# Nanobody substitutions against a bacterial addiction module antitoxin

The target, a bacterial addiction module antitoxin: MANYKLVFRQSVAKDFRPIPNKDVTRILQRIEELQENPRPVGSEKLSGQERYRVRQGVYRIIYEVADELLIVTVVKVGHRKQVYKRS

The starting nanobody, numbered sequentially along its chain: QWQLVESGGGLVQAGGSLRLSCTASGFISSPGAMGWYRQTAGNEREWVAWITSDGFGIYADSVKGRFTISRDNAKNTVYLQMNSLKPEDTAVYYCAALRSEEDSYSYKLYWGQGTPVTVSS

A model of the two together, with the target as the first chain:
Amino acid sequence: MANYKLVFRQSVAKDFRPIPNKDVTRILQRIEELQENPRPVGSEKLSGQERYRVRQGVYRIIYEVADELLIVTVVKVGHRKQVYKRS
Amino acid sequence: QWQLVESGGGLVQAGGSLRLSCTASGFISSPGAMGWYRQTAGNEREWVAWITSDGFGIYADSVKGRFTISRDNAKNTVYLQMNSLKPEDTAVYYCAALRSEEDSYSYKLYWGQGTPVTVSS
């Protein structure tokens, strides 16, 4: 069973700052589960590239998958109203 | 059997420092993210810090700049270096770990027993 390595973009540290305590843990659980299955039920491909979104409550987790390297890169975490902008 | 064992709590004067340690043992595989929560009487547990298996640390705003989380994956140990302590940091500090279950892709949250920290003025 393949186990993907998690990597975080540096900017993600700031994304967690406004998130309530009870939600941070659930979001991390959701992110850690991507290591075992980077395309779980409910994941949504965002473009022709390997960029995906999963939901955790009102939050969105945006990540990229490099299958040949077995890497999942967390790109952004945020409330659905605040994650709409991409860079 | 898995277990999370905390140490390093105690009494310290305001402005002082403490270093908490938490070791995860009895796991077949290393834990994923590890972290710290704290709790005062009558309140919900408050997230303090998490560190991923890759060493990426995230912090609550109340402790950013004063606390540093680190880990030693060879020892399955997480550390919380607490500097510039304030009376408001008085709490029972709990180690937390996320671990994958063998029969599913879900990660479960596990807790230590807690280590009390008192910061006197």
């Amino acid at each position: 069973m393949a186990n993907y390595k998690l990597v975080f973009r540096q900017s993600v540290a700031k994304d967690f700052r406004p998130i309530p305590n009870k939600d941070v843990t659930r979001i991390l659980q959701r992110i850690e589960e991507l290591q075992e299955n980077p395309r779980p039920v409910g994941s949504e491909k965002l473009s022709g590239q390997e960029r995906y979104r999963v939901r955790q409550g009102v939050y969105r987790i945006i990540y990229e998958v490099a299958d040949e390297l077995l890497i999942v890169t967390v790109v952004k975490v945020g409330h659905r109203k605040q994650v709409y902008k991409r860079s | 059997q898995w277990q999370l064992v905390e140490s390093g709590g105690g009494l310290v004067q305001a402005g002082g420092s403490l270093r908490l340690s938490c070791t995860a043992s009895g796991f077949i595989s290393s834990p994923g993210a590890m972290g710290w929560y704290r709790q005062t009487a009558g309140n919900e547990r408050e997230w303090v810090a998490w560190i991923t298996s890759d060493g990426f640390g995230i912090y609550a705003d109340s402790v950013k700049g004063r606390f540093t989380i680190s880990r030693d994956n060879a020892k399955n140990t997480v550390y919380l270096q607490m500097n510039s302590l304030k009376p408001e940091d008085t709490a029972v500090y709990y180690c937390a770990a996320l671990r994958s279950e063998e029969d599913s892709y879900s990660y479960k949250l596990y807790w230590g027993q807690g280590t009390p920290v008192t910061v006197s003025s």

Every structure and outcome here reflects a computed prediction of the interface, not a laboratory measurement.

1. The first mutant changed binder Ala33 to Arg in CDR1 and Thr52 to Trp in CDR2. Ala33 had grazed target Glu32, while Thr52 had rested against target Phe8. Predicted binding was weaker, so the starting design remained the baseline. The mutant had no reliable pose, perhaps because one or both larger side chains crowded the interface.

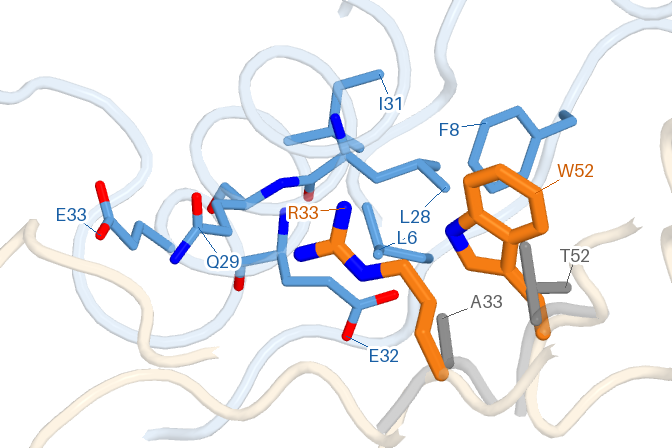
Ala33 to Arg and Thr52 to Trp, overlaid on the earlier pose near target Phe8, Leu28 and Glu32, with old side chains gray, new ones orange and target residues blue. In every panel, a dashed line is a polar contact in that particular model; a bond that most other predictions lack is treated as absent in the text.

2. Tyr105 to Gly removed a CDR3 ring that had lain against target Glu36. The modelled interaction was essentially unchanged, and the substitution was not kept. Glycine only skimmed target Glu33 and Glu36, suggesting that the ring's packing had been dispensable.

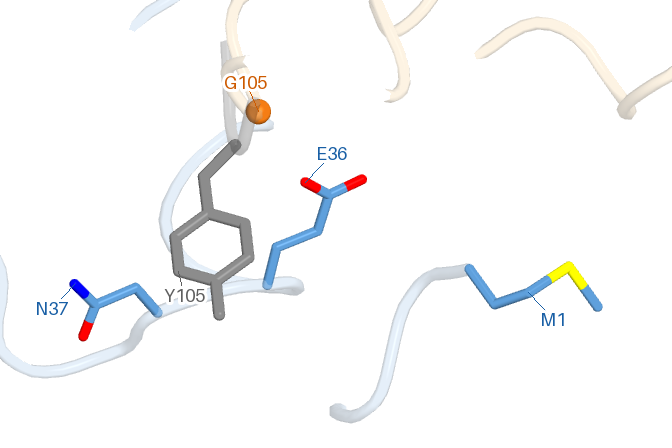
Tyr105 to Gly beside target Met1, Glu36 and Asn37.

3. Asp54 to Ser altered a CDR2 residue in faint contact with target Lys5, Leu6 and Val7. Predicted binding was stronger, and this mutant became the baseline. Ser54 hydrogen-bonded to the backbone of Leu6, so a small, neutral hydroxyl probably suited that target strand better than a carboxylate. Elsewhere, binder Ala33 gained packing with target Glu32 and binder Tyr107 a hydrogen bond to target Glu36, while binder Ile58 lost its packing with target Ala13.

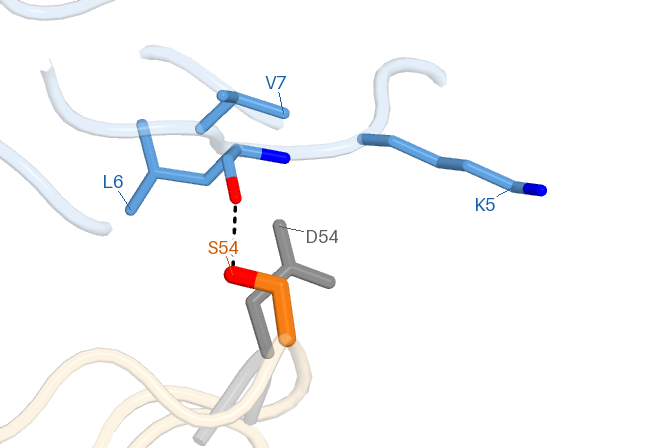
Asp54 to Ser alongside target Lys5, Leu6 and Val7.

4. Phe56 to Thr replaced a CDR2 ring nestled against target Phe8, Arg9, Gln10, Val12 and Ala13. The modelled interaction became much weaker, and Phe56 stayed. No dependable pose emerged. A short, branched threonine probably could not cover the patch between the target's strand and helix as the ring had.

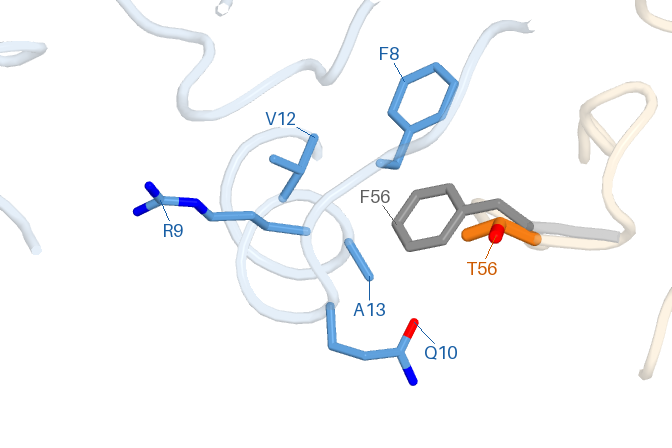
Phe56 to Thr, overlaid on the earlier pose near target Phe8, Val12 and Ala13.

5. Phe56 to Gln exchanged the same ring, with the same target neighbours, for a flexible amide. Predicted binding was far weaker, leaving the baseline in place. The mutant's placement was uncertain. Glutamine has more reach than threonine, which suggested that length could not stand in for a flat, nonpolar face.

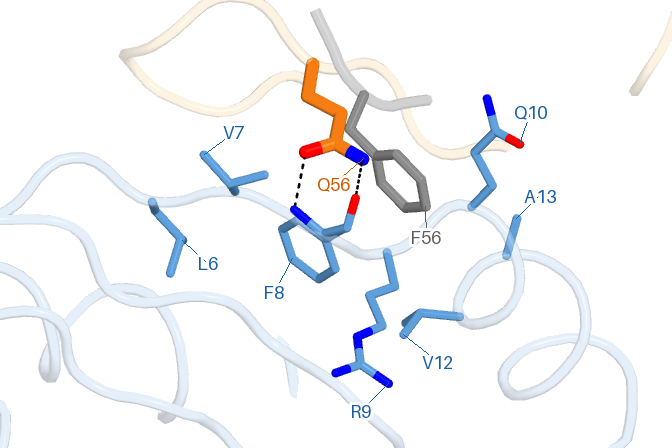
Phe56 to Gln with target residues including Phe8, Gln10, Val12 and Ala13.

6. In CDR3, Leu98 to His changed a side chain that had leaned on helical target residues Leu28 and Gln29. The modelled interaction weakened sharply, so leucine was retained. The complex could not be modelled with confidence. Histidine's rigid, polar ring was probably a poor partner for the target's nonpolar Leu28.

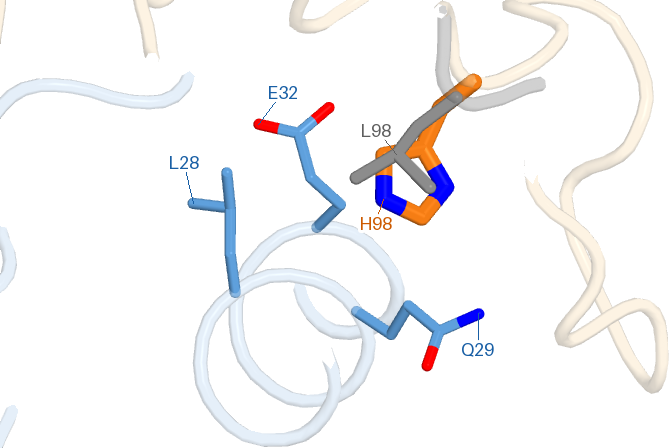
Leu98 to His, overlaid on the earlier pose near target Leu28, Gln29 and Glu32.

7. This mutant paired Gly57 to Ala in CDR2 with Tyr105 to Gly in CDR3. Gly57 had brushed target Ala13, and Tyr105 had rested on target Glu36. Predicted binding was much stronger, and both substitutions entered the baseline. Ala57 made no consistent target contact, Gly105 only grazed target Glu33 and Glu36, and binder Phe56 lost its packing with target Gln10, so the contacts did not explain the gain. Since Tyr105 to Gly alone had made little difference earlier, alanine may have helped by stiffening CDR2, but it was never tested separately.

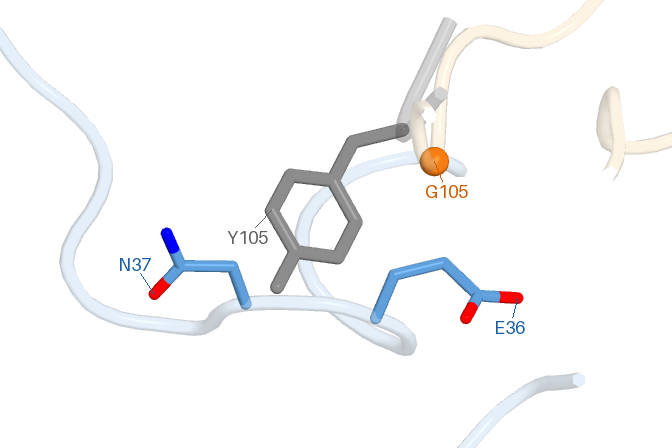
Tyr105 to Gly near target Glu36 and Asn37.

8. Leu109 to Met lengthened a CDR3 side chain that had lightly touched target Thr25 and Gln29. The result was a far weaker modelled interaction, and Leu109 stayed. Methionine settled against Thr25, but binder Tyr107 lost its hydrogen bond to target Glu36. Closer contact here may have come at the expense of the rest of the loop's fit.

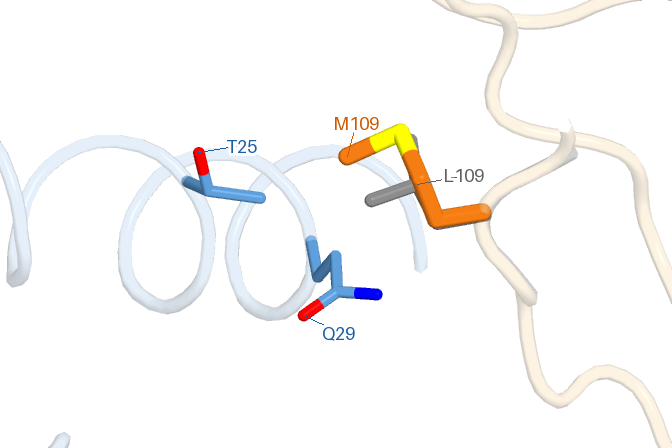
Leu109 to Met beside target Thr25 and Gln29.

9. Gly32 to Glu in CDR1 came with Ser100 to His in CDR3. The original residues had made glancing contact with target Glu32 and Glu36, respectively. Predicted binding became much weaker, and neither substitution was kept. No trustworthy pose was available. Repulsion between the new glutamate and the acidic target helix was plausible, though histidine's bulk could also have mattered.

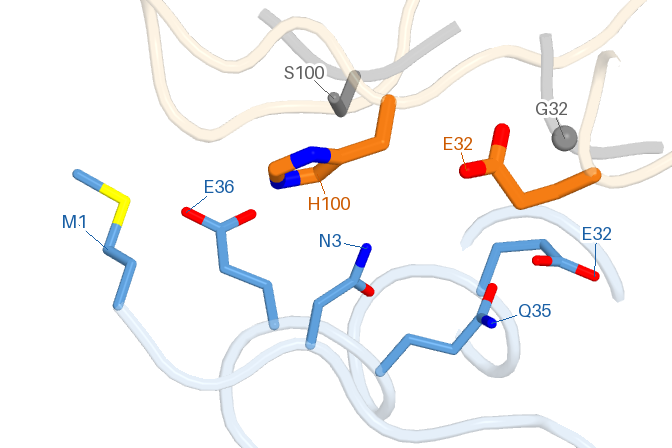
Gly32 to Glu and Ser100 to His near target Glu32, Gln35 and Glu36.

10. Ala33 to Asp was combined with Thr52 to Asn. In the baseline, Ala33 sat against target Leu28 and hydrogen-bonded through its backbone to target Glu32, while Thr52 met target Phe8. The modelled interaction was far weaker, and the pair was dropped. The pose was unresolved. Aspartate may have been unwelcome between a leucine and another acid, but its effect could not be separated from asparagine's.

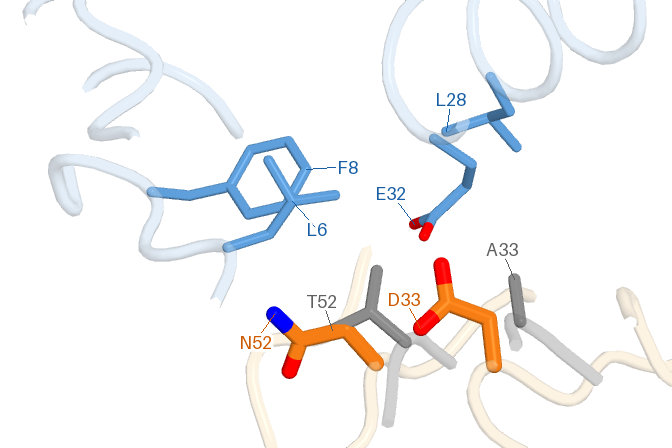
Ala33 to Asp and Thr52 to Asn with target Leu6, Phe8, Leu28 and Glu32.

11. Phe56 to Tyr and Ile58 to Asp both altered CDR2. Phe56 had covered target Phe8, Val12 and Ala13, and Ile58 had contacted target Phe16. Much weaker predicted binding left the baseline as it was. The nanobody could not be placed reliably. Both substitutions brought polar groups to a hydrophobic surface, and either might have been costly to bury.

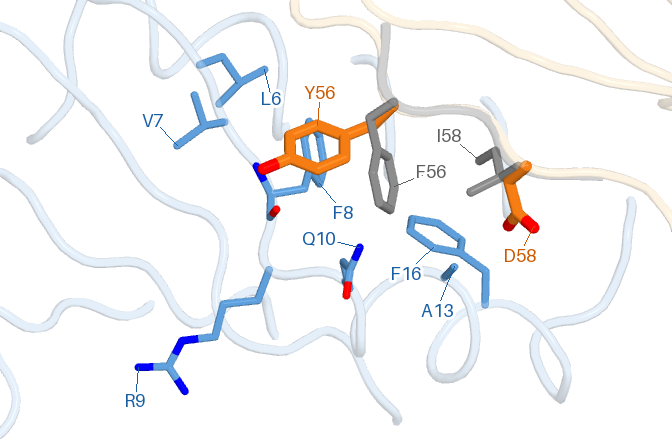
Phe56 to Tyr and Ile58 to Asp, overlaid on the earlier pose near target Phe8, Ala13 and Phe16.

12. Ser53 to Thr in CDR2 accompanied Leu109 to Asn in CDR3. Ser53 had just reached target Gln35, and Leu109 had skimmed target Thr25 and Gln29. The modelled interaction weakened greatly, so both were set aside. Thr53 had no persistent target contact, Asn109 pressed against Thr25, and binder Lys64 packed against the similarly charged target Arg17. As with methionine, closer contact from position 109 came with a loss, hinting that leucine's shape supported the loop, although Thr53 could have contributed.

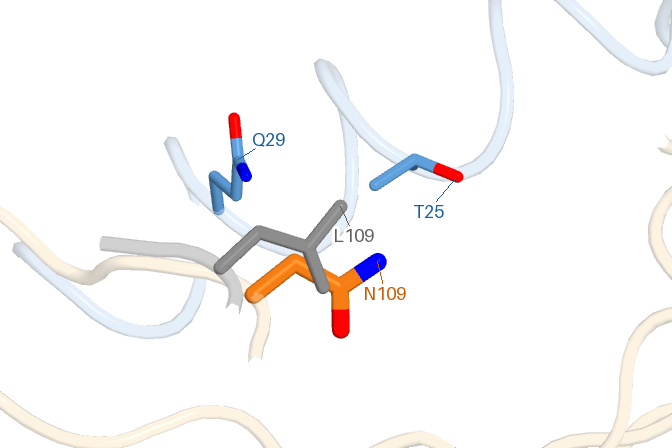
Leu109 to Asn beside target Thr25 and Gln29.

13. Gly32 to His added a side chain where CDR1 had only brushed target Glu32. Predicted binding was weaker, and glycine remained. Histidine found no lasting target partner. Binder Leu98 and Tyr107 gained contacts with target Glu32, as did binder Tyr37 with target Thr25. However, binder Ala33 lost its hydrogen bond to target Glu32, and both Ala33 and Leu98 lost their packing with target Leu28. Replacing glycine may have reshaped the loop and displaced its neighbours.

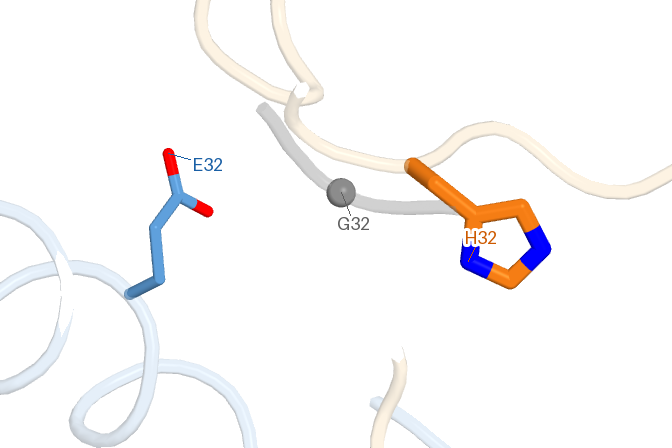
Binder Gly32 to His next to target Glu32.

14. Ala33 to Lys changed only the residue that touched target Leu28 and made a backbone hydrogen bond to target Glu32. The modelled interaction became far weaker, and the baseline held. No convincing pose appeared. Although lysine could in principle pair with that glutamate, its long side chain probably did not fit.

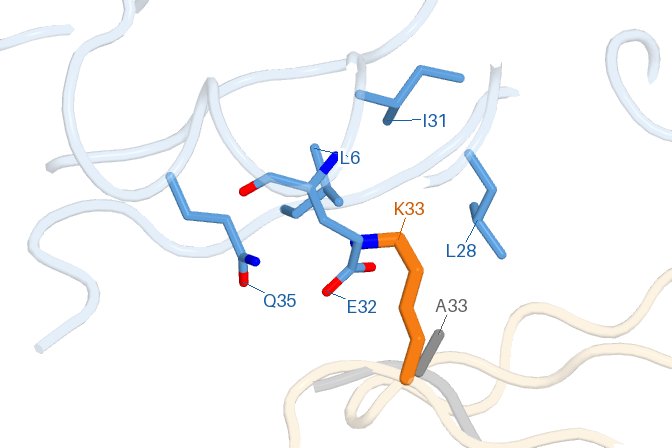
Ala33 to Lys, overlaid on the earlier pose near target Leu28, Ile31 and Glu32.

15. Ala33 to Leu put a larger hydrocarbon at the same spot beside target Leu28 and Glu32. Predicted binding was much weaker, so alanine stayed. Leucine contacted both, and binder Ile58 and Tyr107 gained packing with target Leu28 and Gln29, respectively. Yet position 33's backbone hydrogen bond disappeared, binder Leu98 came off target Leu28, and Tyr107 lost hydrogen bonds to target Glu33 and Gln35. Even without charge, extra bulk seemed to disturb the fit.

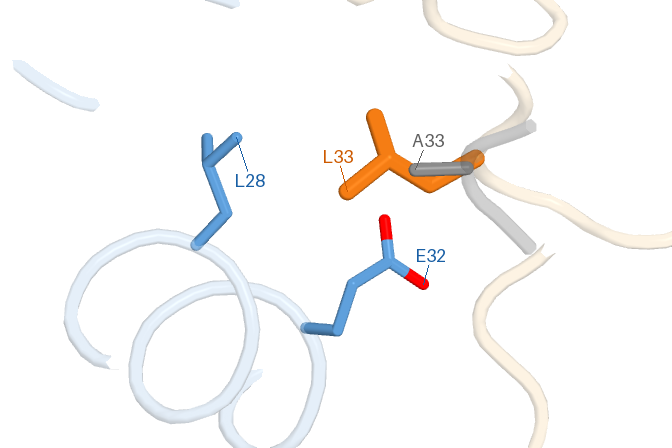
Ala33 to Leu with target Leu28 and Glu32.

16. Phe56 to Gln was tried on the updated baseline, where the ring lay against target Phe8, Val12 and Ala13. The modelled interaction was again far weaker, and the substitution was discarded. This time the pose shifted, with glutamine meeting target Leu6 and Val7. Among other rearrangements, binder Trp47 traded packing with target Asn21 for Leu28, which binder Ala33 left. The ring thus appeared to help position the whole nanobody.

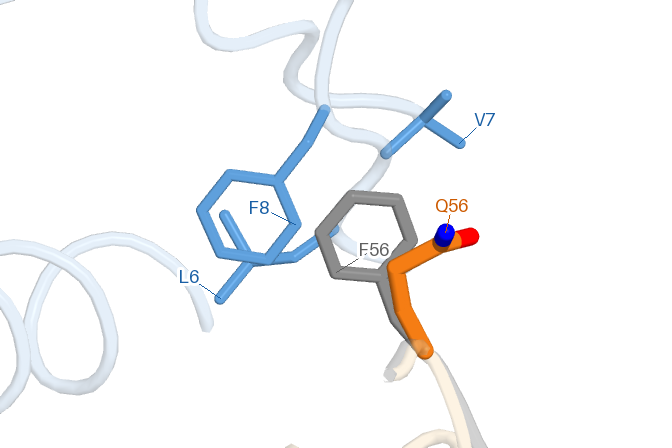
Phe56 to Gln near target Leu6, Val7 and Phe8, with the old binder overlaid on the new pose.

17. Phe56 to Leu was paired with Tyr107 to Asn in CDR3. Phe56 had occupied its usual patch, while Tyr107 had stretched along target Gln29, Glu32, Glu33, Gln35 and Glu36, mixing packing with hydrogen bonds. Predicted binding weakened steeply, and neither was carried forward. Leu56 touched target Phe8, Gln10 and Val12, while Asn107 kept only packing with target Glu32. Losing tyrosine's network was a plausible cause, but losing the ring at 56 may also have mattered.

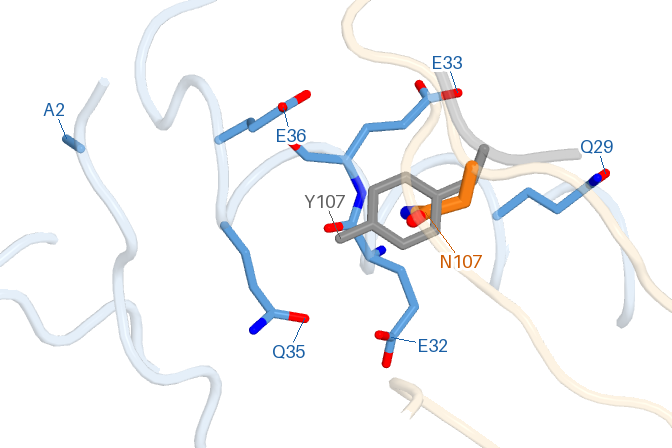
Tyr107 to Asn near target Gln29, Glu32, Glu33, Gln35 and Glu36.

18. Pro31 to Ile replaced a CDR1 residue with no regular target contact. The modelled interaction got stronger, and the substitution joined the baseline. Isoleucine had no steady partner on the target either, but binder Trp50 gained packing and a hydrogen bond with target Thr25. The effect was probably indirect, perhaps from releasing proline's constraint on the backbone.

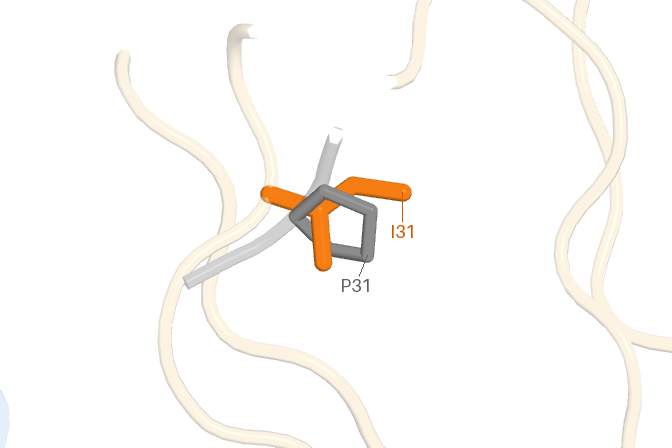
Pro31 to Ile, with no target residue close enough to be drawn.

The best design combined Pro31 to Ile, Asp54 to Ser, Gly57 to Ala and Tyr105 to Gly. Its interface was confidently modelled, and its predicted binding was much stronger than the starting nanobody's.

Its sequence: QWQLVESGGGLVQAGGSLRLSCTASGFISSIGAMGWYRQTAGNEREWVAWITSSGFAIYADSVKGRFTISRDNAKNTVYLQMNSLKPEDTAVYYCAALRSEEDSGSYKLYWGQGTPVTVSS

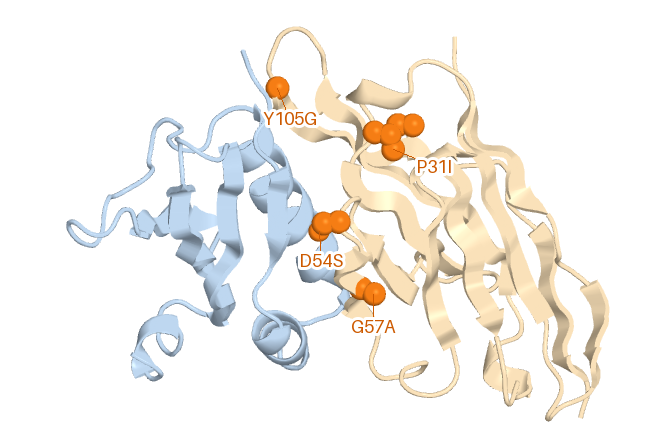
The final complex, with the target pale blue, the binder pale orange and side chains that differ from the start as orange spheres.

Against this target, the predictions favored hydrophobic coverage bordered by hydrogen bonds. Binder Phe56 covered target Phe8, Val12 and Ala13, with Thr52 also on Phe8. Binder Ile58 met target Phe16, and binder Ala33, Trp50 and Leu98 gathered around target Leu28. In the framework, Trp47 lay against target Asn21 and Val24. Hydrogen bonds ran from binder Tyr37 and Trp50 to target Thr25, from Ser54 to the target's Leu6 backbone, and from Tyr107 to the target's acidic helix.

For the binder, the clearest predicted preferences were a nonpolar aromatic ring at 56, very small residues at 32 and 33, leucine at 98 and 109, and a small hydroxyl rather than an acid at 54. Ile31 and the pairing of Ala57 with Gly105 were also favored despite little direct contact, whereas support for Thr52, Ile58 and Tyr107 came only from their contacts and from double mutants. The predictions argued against adding bulk at 32 or 33, putting polar side chains on the target's hydrophobic patches, and accepting new contacts at the cost of established ones.